# Reading a nanobody interface on the quinol monooxygenase YgiN, one change at a time

Target, quinol monooxygenase YgiN from Thermoactinomycetaceae: MNTHFGMYVKFTSHKGKRDLLVKELLTAAKNLQSIEGCLLYIINSSSSDENTVWVTEVWESPEAHKASLLLEESKAAIERAKNLIISVESIELSTIGGKGL

Starting binder, a nanobody: QVQLQESGGGLVQAGGSLRLSCAASGRDFRIEFMAWFRQTPGKEREFVAAIYWSDGSTLYADSVKGRLTISRGNAKNTVSLQMNVLKPDDTAVYYCAAIVERGGRLRLYWGQGTQVTVSS

In silico complex, binder last:
Amino acid sequence: MNTHFGMYVKFTSHKGKRDLLVKELLTAAKNLQSIEGCLLYIINSSSSDENTVWVTEVWESPEAHKASLLLEESKAAIERAKNLIISVESIELSTIGGKGL
Amino acid sequence: QVQLQESGGGLVQAGGSLRLSCAASGRDFRIEFMAWFRQTPGKEREFVAAIYWSDGSTLYADSVKGRLTISRGNAKNTVSLQMNVLKPDDTAVYYCAAIVERGGRLRLYWGQGTQVTVSS
Repeated sequence: MNTHFGMYVKFTSHKGKRDLLVKELLTAAKNLQSIEGCLLYIINSSSSDENTVWVTEVWESPEAHKASLLLEESKAAIERAKNLIISVESIELSTIGGKGL
Repeated sequence: QVQLQESGGGLVQAGGSLRLSCAASGRDFRIEFMAWFRQTPGKEREFVAAIYWSDGSTLYADSVKGRLTISRGNAKNTVSLQMNVLKPDDTAVYYCAAIVERGGRLRLYWGQGTQVTVSS
């Protein structure tokens, strides 16, 4: 059974900037629809922390994820978002399967 | 289907130089960027360098900055990696990679890899 590269990514936004960060992440998700190596990209607002956004990601491989960050569109999105974000933390996972995949 | 073919690997003494090449072939495709990755046994592939087709700009991993130079080759859809002042730590299989657009979709392609061995 093939496993995939999974990530839980926690974005902490500056106060009052979470909605703008969500907008940028949704734009990135839309652009990823044309990227064959991206299997899942789900943006979640934290119910308990007004400055936190969690992203659930699944990629074909760590290399597919890394190569996607090199795209011009990805670089541009990162530049637009960097002033909205205090920190980014991630947990790498071996995704085994499930509904939605 | 797009295919990537590397060449130019081999054995070289520390301090020496080597030039790798990669050619992309296929039908009805456009390159977004080409890149080099490298891999030692038991480790994940690590990024080395990339060159963007839109404006020719380049990006390098910190570990190779100043010693390795990526450039577009003379032939269409080719990239080269000039490797200078090689160290034993540069020993790895070097893989060509490309993000390629076809029919509105982007896909990552890999070459088979070429071995670079740097002896002390």

Which part of the target does the nanobody meet? It meets a helical stretch from Glu60 to Lys75 and a neighbouring segment, Ser34 to Glu36. Ala67, Leu70, Leu71 and Ile35 give this surface a nonpolar middle, while Glu36, Glu60, Glu63, Glu72 and Glu73 make its surroundings rich in negative charge.

How does the starting binder sit there? In the model, its Phe33 (CDR1), Tyr52 (CDR2), and Ile99 and Leu108 (CDR3) lie against the nonpolar middle. Its Arg107 pairs with the target's Glu36, and its Leu106 shares backbone hydrogen bonds with Ser34 and Glu36. Residues are numbered sequentially along each chain, not by an antibody scheme.

How far can the answers be trusted? Structures and outcomes alike are computed by a structure prediction model, and no experiment has confirmed any of them. Each mutant is compared with the running best, which changes only when a mutant is predicted to beat it.

## Y52F

Is complex formation with the target favoured or disfavoured by Y52F, in CDR2?

Prediction: Disfavoured. The running best keeps Tyr52, whose side chain hydrogen-bonds to the backbone of the target's Leu70 and rests against Leu70, Glu72 and Lys75. Phe52 has no reliably modelled position. The likely cost is the hydroxyl, the only group this mutation removes.

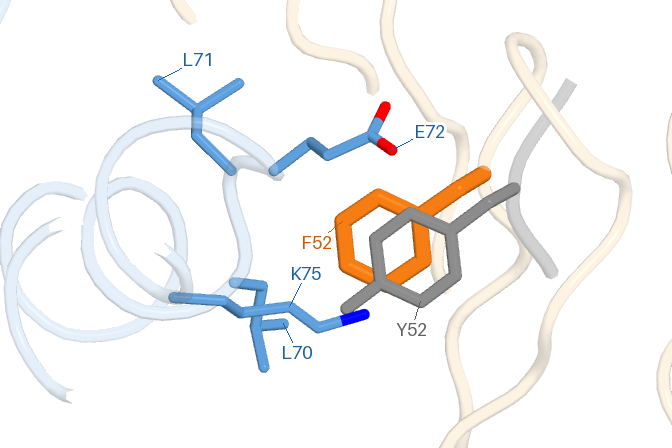
Close-up of Y52F with target residues Leu70, Leu71, Glu72 and Lys75; the old side chain is gray, the new one orange and the target blue. In every panel, a dashed line is a polar contact in that particular model; the text counts only contacts that most of the models share.

## I99Y

Does the binder bind the target better with I99Y, in CDR3?

Prediction: Yes, far better, and Tyr99 joins the running best. Ile99 touches the target's Ala67 and Leu71; Tyr99 keeps both and adds Ser68. Nearby, the binder's Arg107 gains a salt bridge with Glu60. A plausible reason is that the larger aromatic ring covers more of this shallow, mostly nonpolar patch.

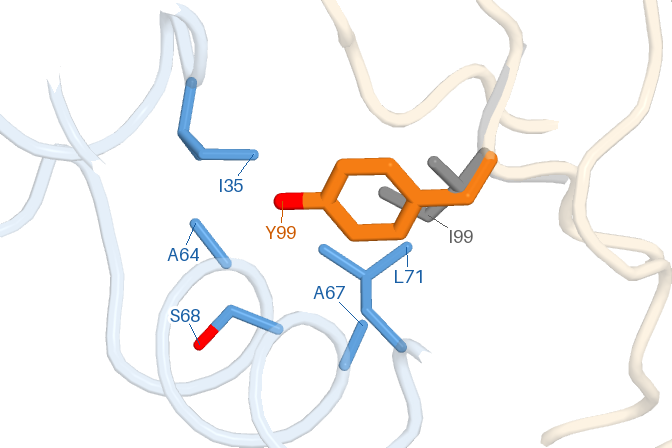
Close-up of I99Y with target residues Ile35, Ala64, Ala67, Ser68 and Leu71.

## E32D/S54D/L59A

Does E32D/S54D/L59A, one mutation in CDR1 and two in CDR2, help or hurt?

Prediction: Hurts, so none of the three is kept. Asp32 still touches the target's Leu71, as Glu32 does. Ser54 gives up its hydrogen bond to Glu72 when it becomes Asp, and Ala59 loses a slight contact with Leu70. A second acid near Glu72 is probably unwelcome, but the three effects cannot be separated.

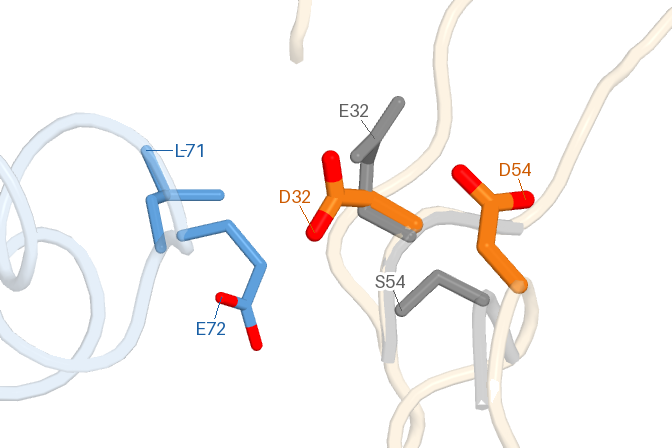
Close-up of E32D and S54D with target residues Leu71 and Glu72.

## Y99H

Would the Y99H variant outcompete the running best for the target?

Prediction: No, plausibly it would lose, and by a wide margin. Tyr99 stays. His99 contacts Ile35 and Leu71 of the target but gives up Ala67 and Ser68, and the binder's Glu32 loses its contact with Leu71. Histidine is also a ring, but a smaller and more polar one, which may suit this patch less.

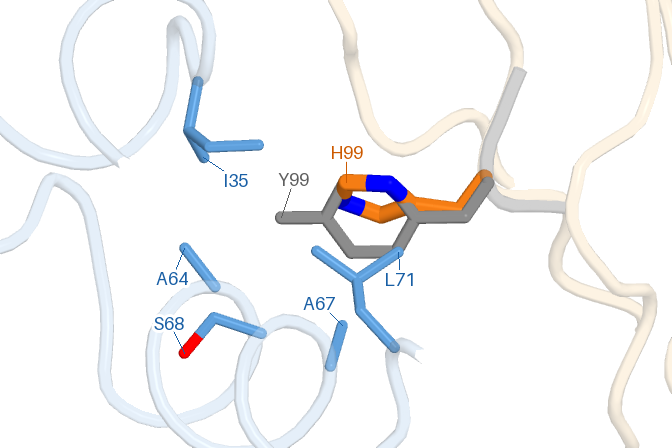
Close-up of Y99H with target residues Ile35, Ala64, Ala67, Ser68 and Leu71.

## T58A/L106K

Is complex formation favoured or disfavoured by T58A/L106K, in CDR2 and CDR3?

Prediction: Favoured, and both mutations enter the running best. Residue 58 has no steady target contact before or after. Lys106 keeps the backbone hydrogen bonds to Ser34 and Glu36 and the contact with Ile35, then adds a salt bridge with the target's Glu73. That opposite-charge pairing is the likelier source of the gain, although T58A is never tested alone.

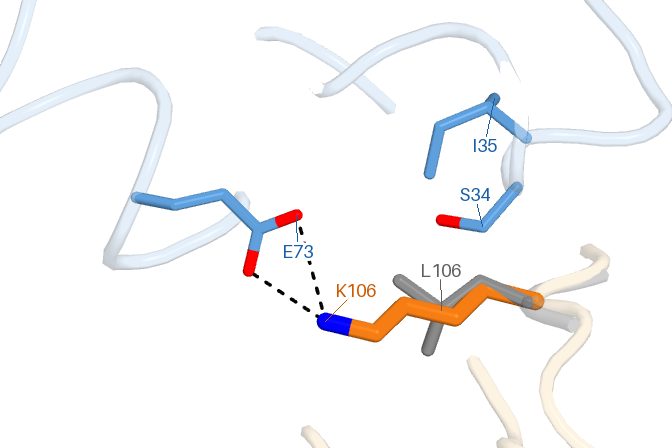
Close-up of L106K with target residues Ser34, Ile35 and Glu73.

## Y52K/Y99D/R107Q

Does the binder bind the target better with Y52K/Y99D/R107Q, which spans CDR2 and CDR3?

Prediction: No, far worse, and the running best is unchanged. At stake are Tyr52's contacts with Leu70 and Glu72, Tyr99's with Ala67 and Leu71, and Arg107's salt bridges with Glu36 and Glu60. The model places none of the replacements with confidence. Glutamine carries no charge to pair with those acids, which may be part of the loss.

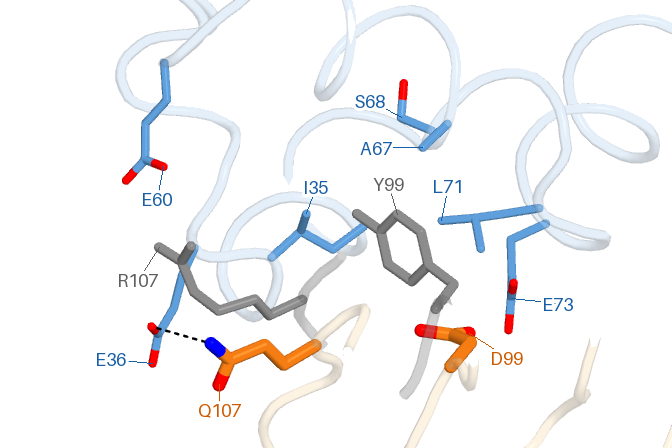
Close-up of Y99D and R107Q with target residues Ile35, Glu36, Glu60, Ala67, Ser68, Leu71 and Glu73.

## Y99N

Does Y99N, in CDR3, help or hurt?

Prediction: Hurts, and severely, so Tyr99 remains. Tyr99 lies against the target's Ala67 and Leu71; Asn99 only grazes Leu71, and the binder's Glu32 loses its own contact there. A short polar side chain probably leaves this nonpolar surface poorly covered.

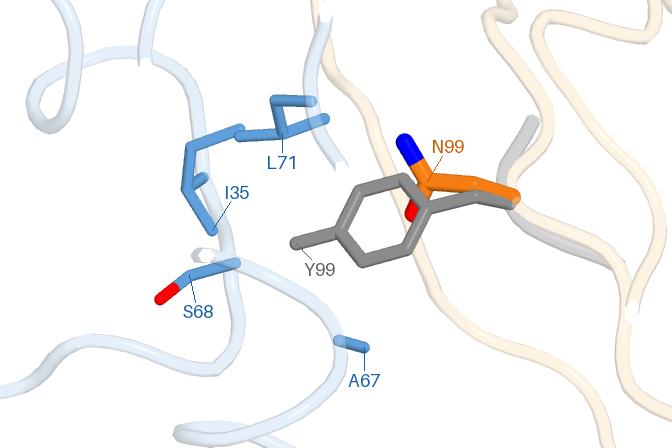
Close-up of Y99N with target residues Ile35, Ala67, Ser68 and Leu71.

## Y52W/Y99K/R107Q

Would the Y52W/Y99K/R107Q variant, changed in CDR2 and CDR3, outcompete the running best?

Prediction: No, plausibly it would lose heavily, and nothing is carried forward. All three new side chains lack a dependable modelled position, so their contacts cannot be read. Lys99 exchanges an aromatic ring for a charged chain beside Ala67 and Leu71, a likely handicap, but Trp52 and Gln107 may contribute too.

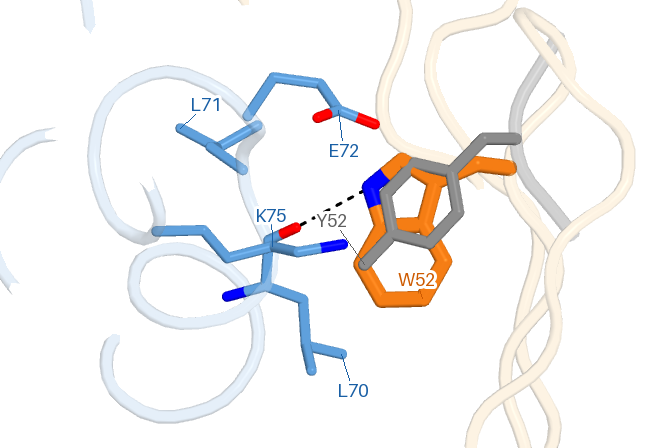
Close-up of Y52W with target residues Leu70, Leu71, Glu72 and Lys75.

## E32R/Y52D

Is complex formation favoured or disfavoured by E32R/Y52D, in CDR1 and CDR2?

Prediction: Disfavoured; the running best stands. Arg32 keeps its contact with the target's Leu71 and gains a salt bridge with Glu73. Asp52, however, loses Tyr52's contact with Leu70 and the hydrogen bond to its backbone, and sits near Glu72 with the same negative charge. The losses at 52 probably outweigh the gain at 32.

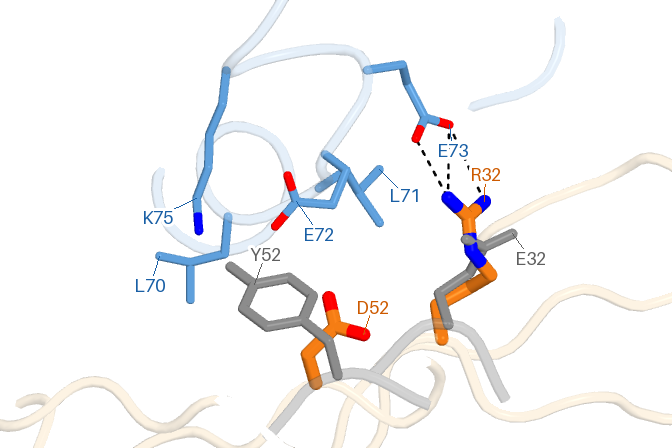
Close-up of E32R and Y52D with target residues Leu70, Leu71, Glu72, Glu73 and Lys75.

## Y52P/S54P

Does the binder bind the target better with Y52P/S54P, both in CDR2?

Prediction: No, far worse, and both mutations are discarded. Pro52 has only a marginal contact with the target's Glu72, and Pro54 has no steady one, so the hydrogen bonds of Tyr52 to Leu70's backbone and of Ser54 to Glu72 both vanish. Proline's side chain has no polar group to replace them, a probable factor.

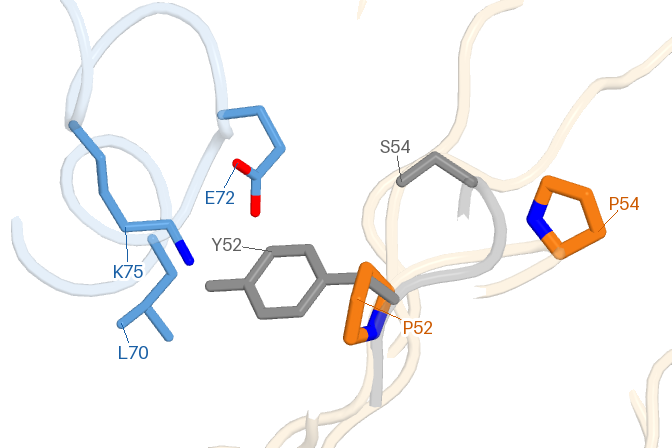
Close-up of Y52P and S54P with target residues Leu70, Glu72 and Lys75.

## F33A/Y52L

Does F33A/Y52L, in CDR1 and CDR2, help or hurt?

Prediction: Hurts, by a large margin, so Phe33 and Tyr52 stay. Phe33 covers the target's Ala67, Leu70 and Leu71, whereas Ala33 makes only faint contact with the two leucines. Leu52 reaches Leu71, Glu72 and Lys75 but cannot form Tyr52's side-chain hydrogen bond. Lost aromatic surface at 33 is a likely contributor, though the two effects are not separated.

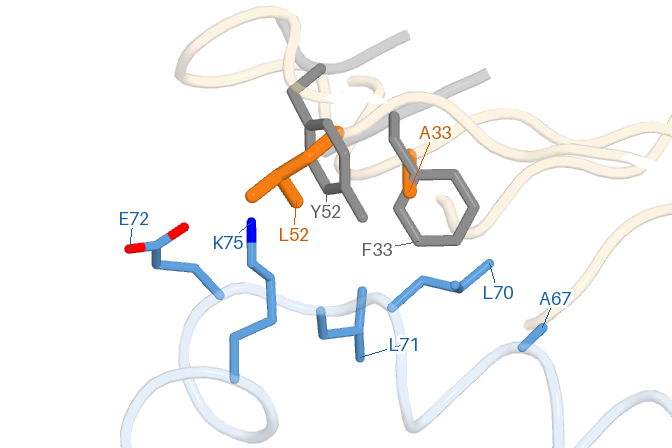
Close-up of Y52L and F33A with target residues Ala67, Leu70, Leu71, Glu72 and Lys75.

## E32K/R105K/K106Y

Would the E32K/R105K/K106Y variant, changed in CDR1 and CDR3, outcompete the running best?

Prediction: Plausibly not; they look evenly matched, and the running best is retained. Lys32 gains a salt bridge with the target's Glu73 just as Tyr106 gives one up. Lys105 loses Arg105's salt bridge with Glu36 but hydrogen-bonds to the backbone of Gln33. The exchanged contacts may roughly cancel.

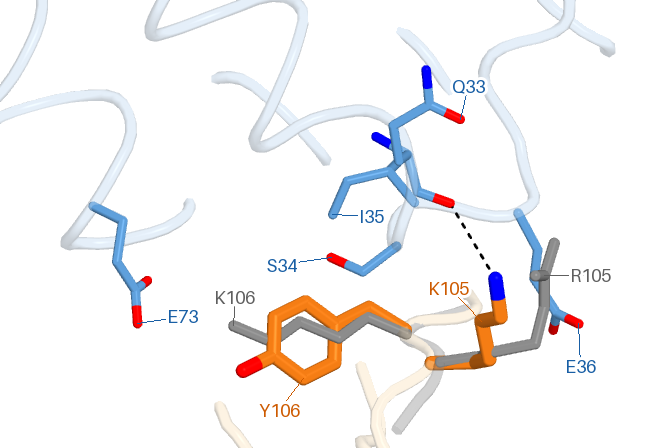
Close-up of K106Y and R105K with target residues Gln33, Ser34, Ile35, Glu36 and Glu73.

## Y99L/K106L

Is complex formation favoured or disfavoured by Y99L/K106L, both in CDR3?

Prediction: Strongly disfavoured, and neither mutation is kept. Leu99 still touches the target's Leu71 but loses Ala67. Leu106 keeps the backbone hydrogen bonds and adds contact with Leu71, yet cannot pair with Glu73. Losing both the ring and the positive charge probably hurts, in unknown shares.

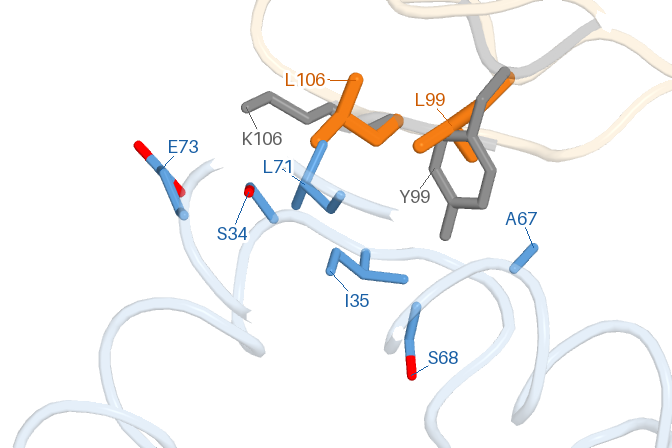
Close-up of K106L and Y99L with target residues Ser34, Ile35, Ala67, Ser68, Leu71 and Glu73.

## W53Q/S57I/V100A

Does the binder bind the target better with W53Q/S57I/V100A, two mutations in CDR2 and one in CDR3?

Prediction: Yes, better, and all three join the running best. None of these positions steadily touches the target before or after. Elsewhere, the binder's Glu32 gains a hydrogen bond to Glu72's backbone, Phe37 meets Glu63 and Phe47 meets Lys66, while Ser54 loses its bond to Glu72. The contacts do not show how the mutations cause this.

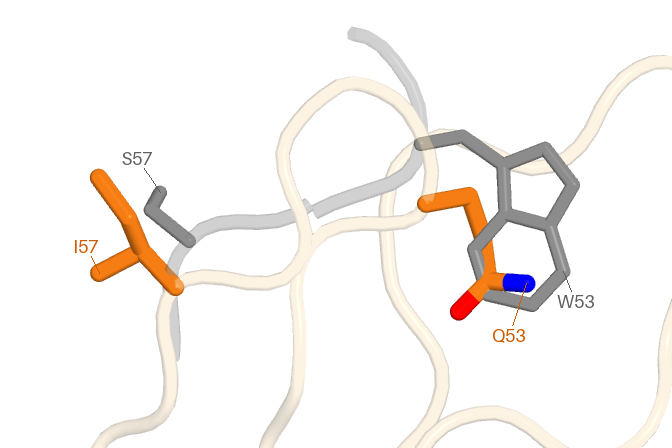
Close-up of W53Q and S57I, where no target residue is close enough to be drawn.

## F33R/R105K/K106R

Does F33R/R105K/K106R, in CDR1 and CDR3, help or hurt?

Prediction: Hurts, very much, so the running best holds. Phe33 rests on Ala67, Leu70 and Leu71 of the target, and Lys106 pairs with Glu73. None of the three replacements is placed reliably. Arginine at 33 brings charge to a nonpolar patch, which is a likely problem, but the blame cannot be assigned.

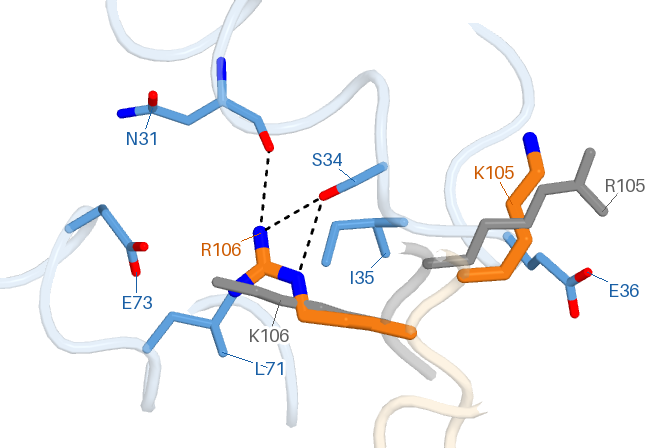
Close-up of K106R and R105K with target residues Asn31, Ser34, Ile35, Glu36, Leu71 and Glu73.

## F33A/Y99V

Would the F33A/Y99V variant, changed in CDR1 and CDR3, outcompete the running best?

Prediction: No, plausibly it would lose by a wide margin, and both aromatics stay. Phe33 and Tyr99 together cover the target's Ala67, Leu70 and Leu71. Ala33 and Val99 have no trustworthy modelled position. Both are nonpolar but much smaller, so reduced coverage is the probable reason.

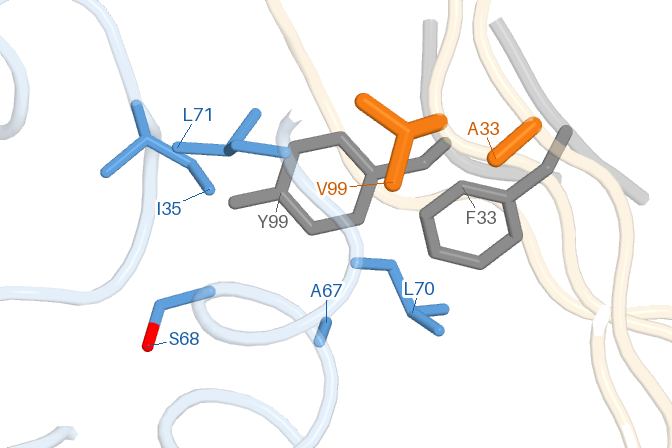
Close-up of Y99V and F33A with target residues Ile35, Ala67, Ser68, Leu70 and Leu71.

## R105K/K106E/L108K

Is complex formation favoured or disfavoured by R105K/K106E/L108K, all in CDR3?

Prediction: Strongly disfavoured; none is adopted. In the running best, Arg105 touches the target's Glu36, Lys106 pairs with Glu73, and Leu108 rests on Glu63 and Ala67. The new side chains cannot be placed confidently. Glu106 would swap attraction to Glu73 for repulsion, a likely but not isolated cause.

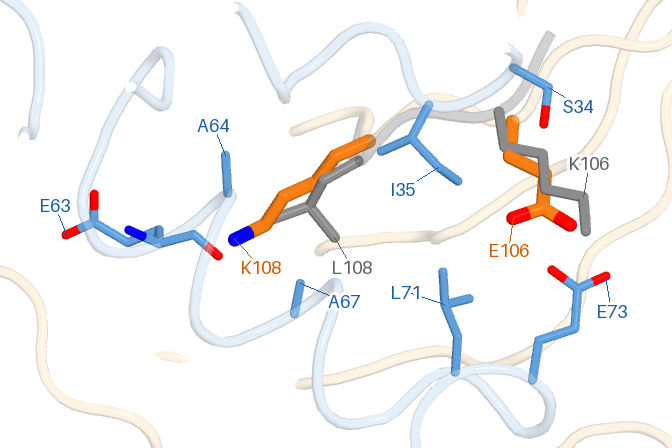
Close-up of K106E and L108K, with the mutant laid onto the earlier design's pose, and target residues Ser34, Ile35, Glu63, Ala64, Ala67, Leu71 and Glu73.

## The overall best

Which design finishes ahead? The one carrying I99Y, T58A/L106K and W53Q/S57I/V100A, predicted to be far better than the start.

Final binder: QVQLQESGGGLVQAGGSLRLSCAASGRDFRIEFMAWFRQTPGKEREFVAAIYQSDGIALYADSVKGRLTISRGNAKNTVSLQMNVLKPDDTAVYYCAAYAERGGRKRLYWGQGTQVTVSS

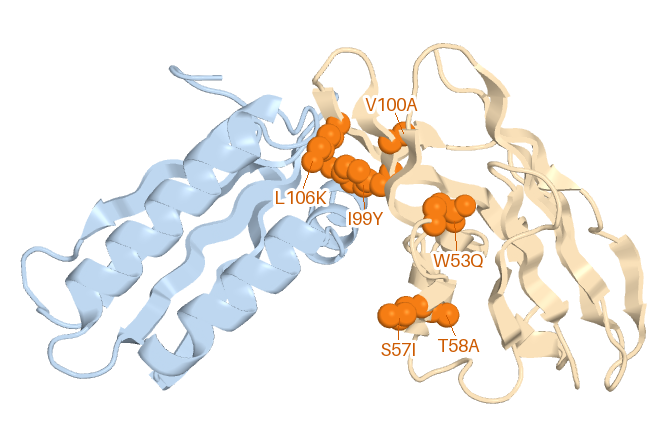
The whole final complex, with the target pale blue, the binder pale orange and the side chains that differ from the start shown as orange spheres.

## What this target wants from a binder

Which positions carry the interface? The predictions favor a large aromatic at 99, against the target's Ala67 and Leu71. This is the best supported lesson: Tyr beats Ile, and His and Asn lose badly, each as a single mutation. Asp, Lys, Leu and Val also lose there, though always in company.

Tyr is likewise favored at 52, where it combines contact with Leu70 and a hydrogen bond to that residue's backbone. Phe alone is worse, and every other replacement appears in a losing combination. Phe33 looks valuable for covering Ala67, Leu70 and Leu71, but Ala and Arg are tried there only alongside other mutations.

Where does charge help? Positive side chains suit the acidic surroundings: Lys106 near Glu73, and Arg107 near Glu36 and Glu60. The support is indirect, since neither position is tested alone, and Tyr106 holds level when Lys32 supplies a salt bridge to Glu73 instead.

What should be avoided? The predictions speak against small or polar replacements at 99 and against losing Tyr52, and they give reason for caution about new acids facing Glu72 or Glu73. Positions without target contact still matter: W53Q/S57I/V100A is favored as a set, for reasons the contacts leave open.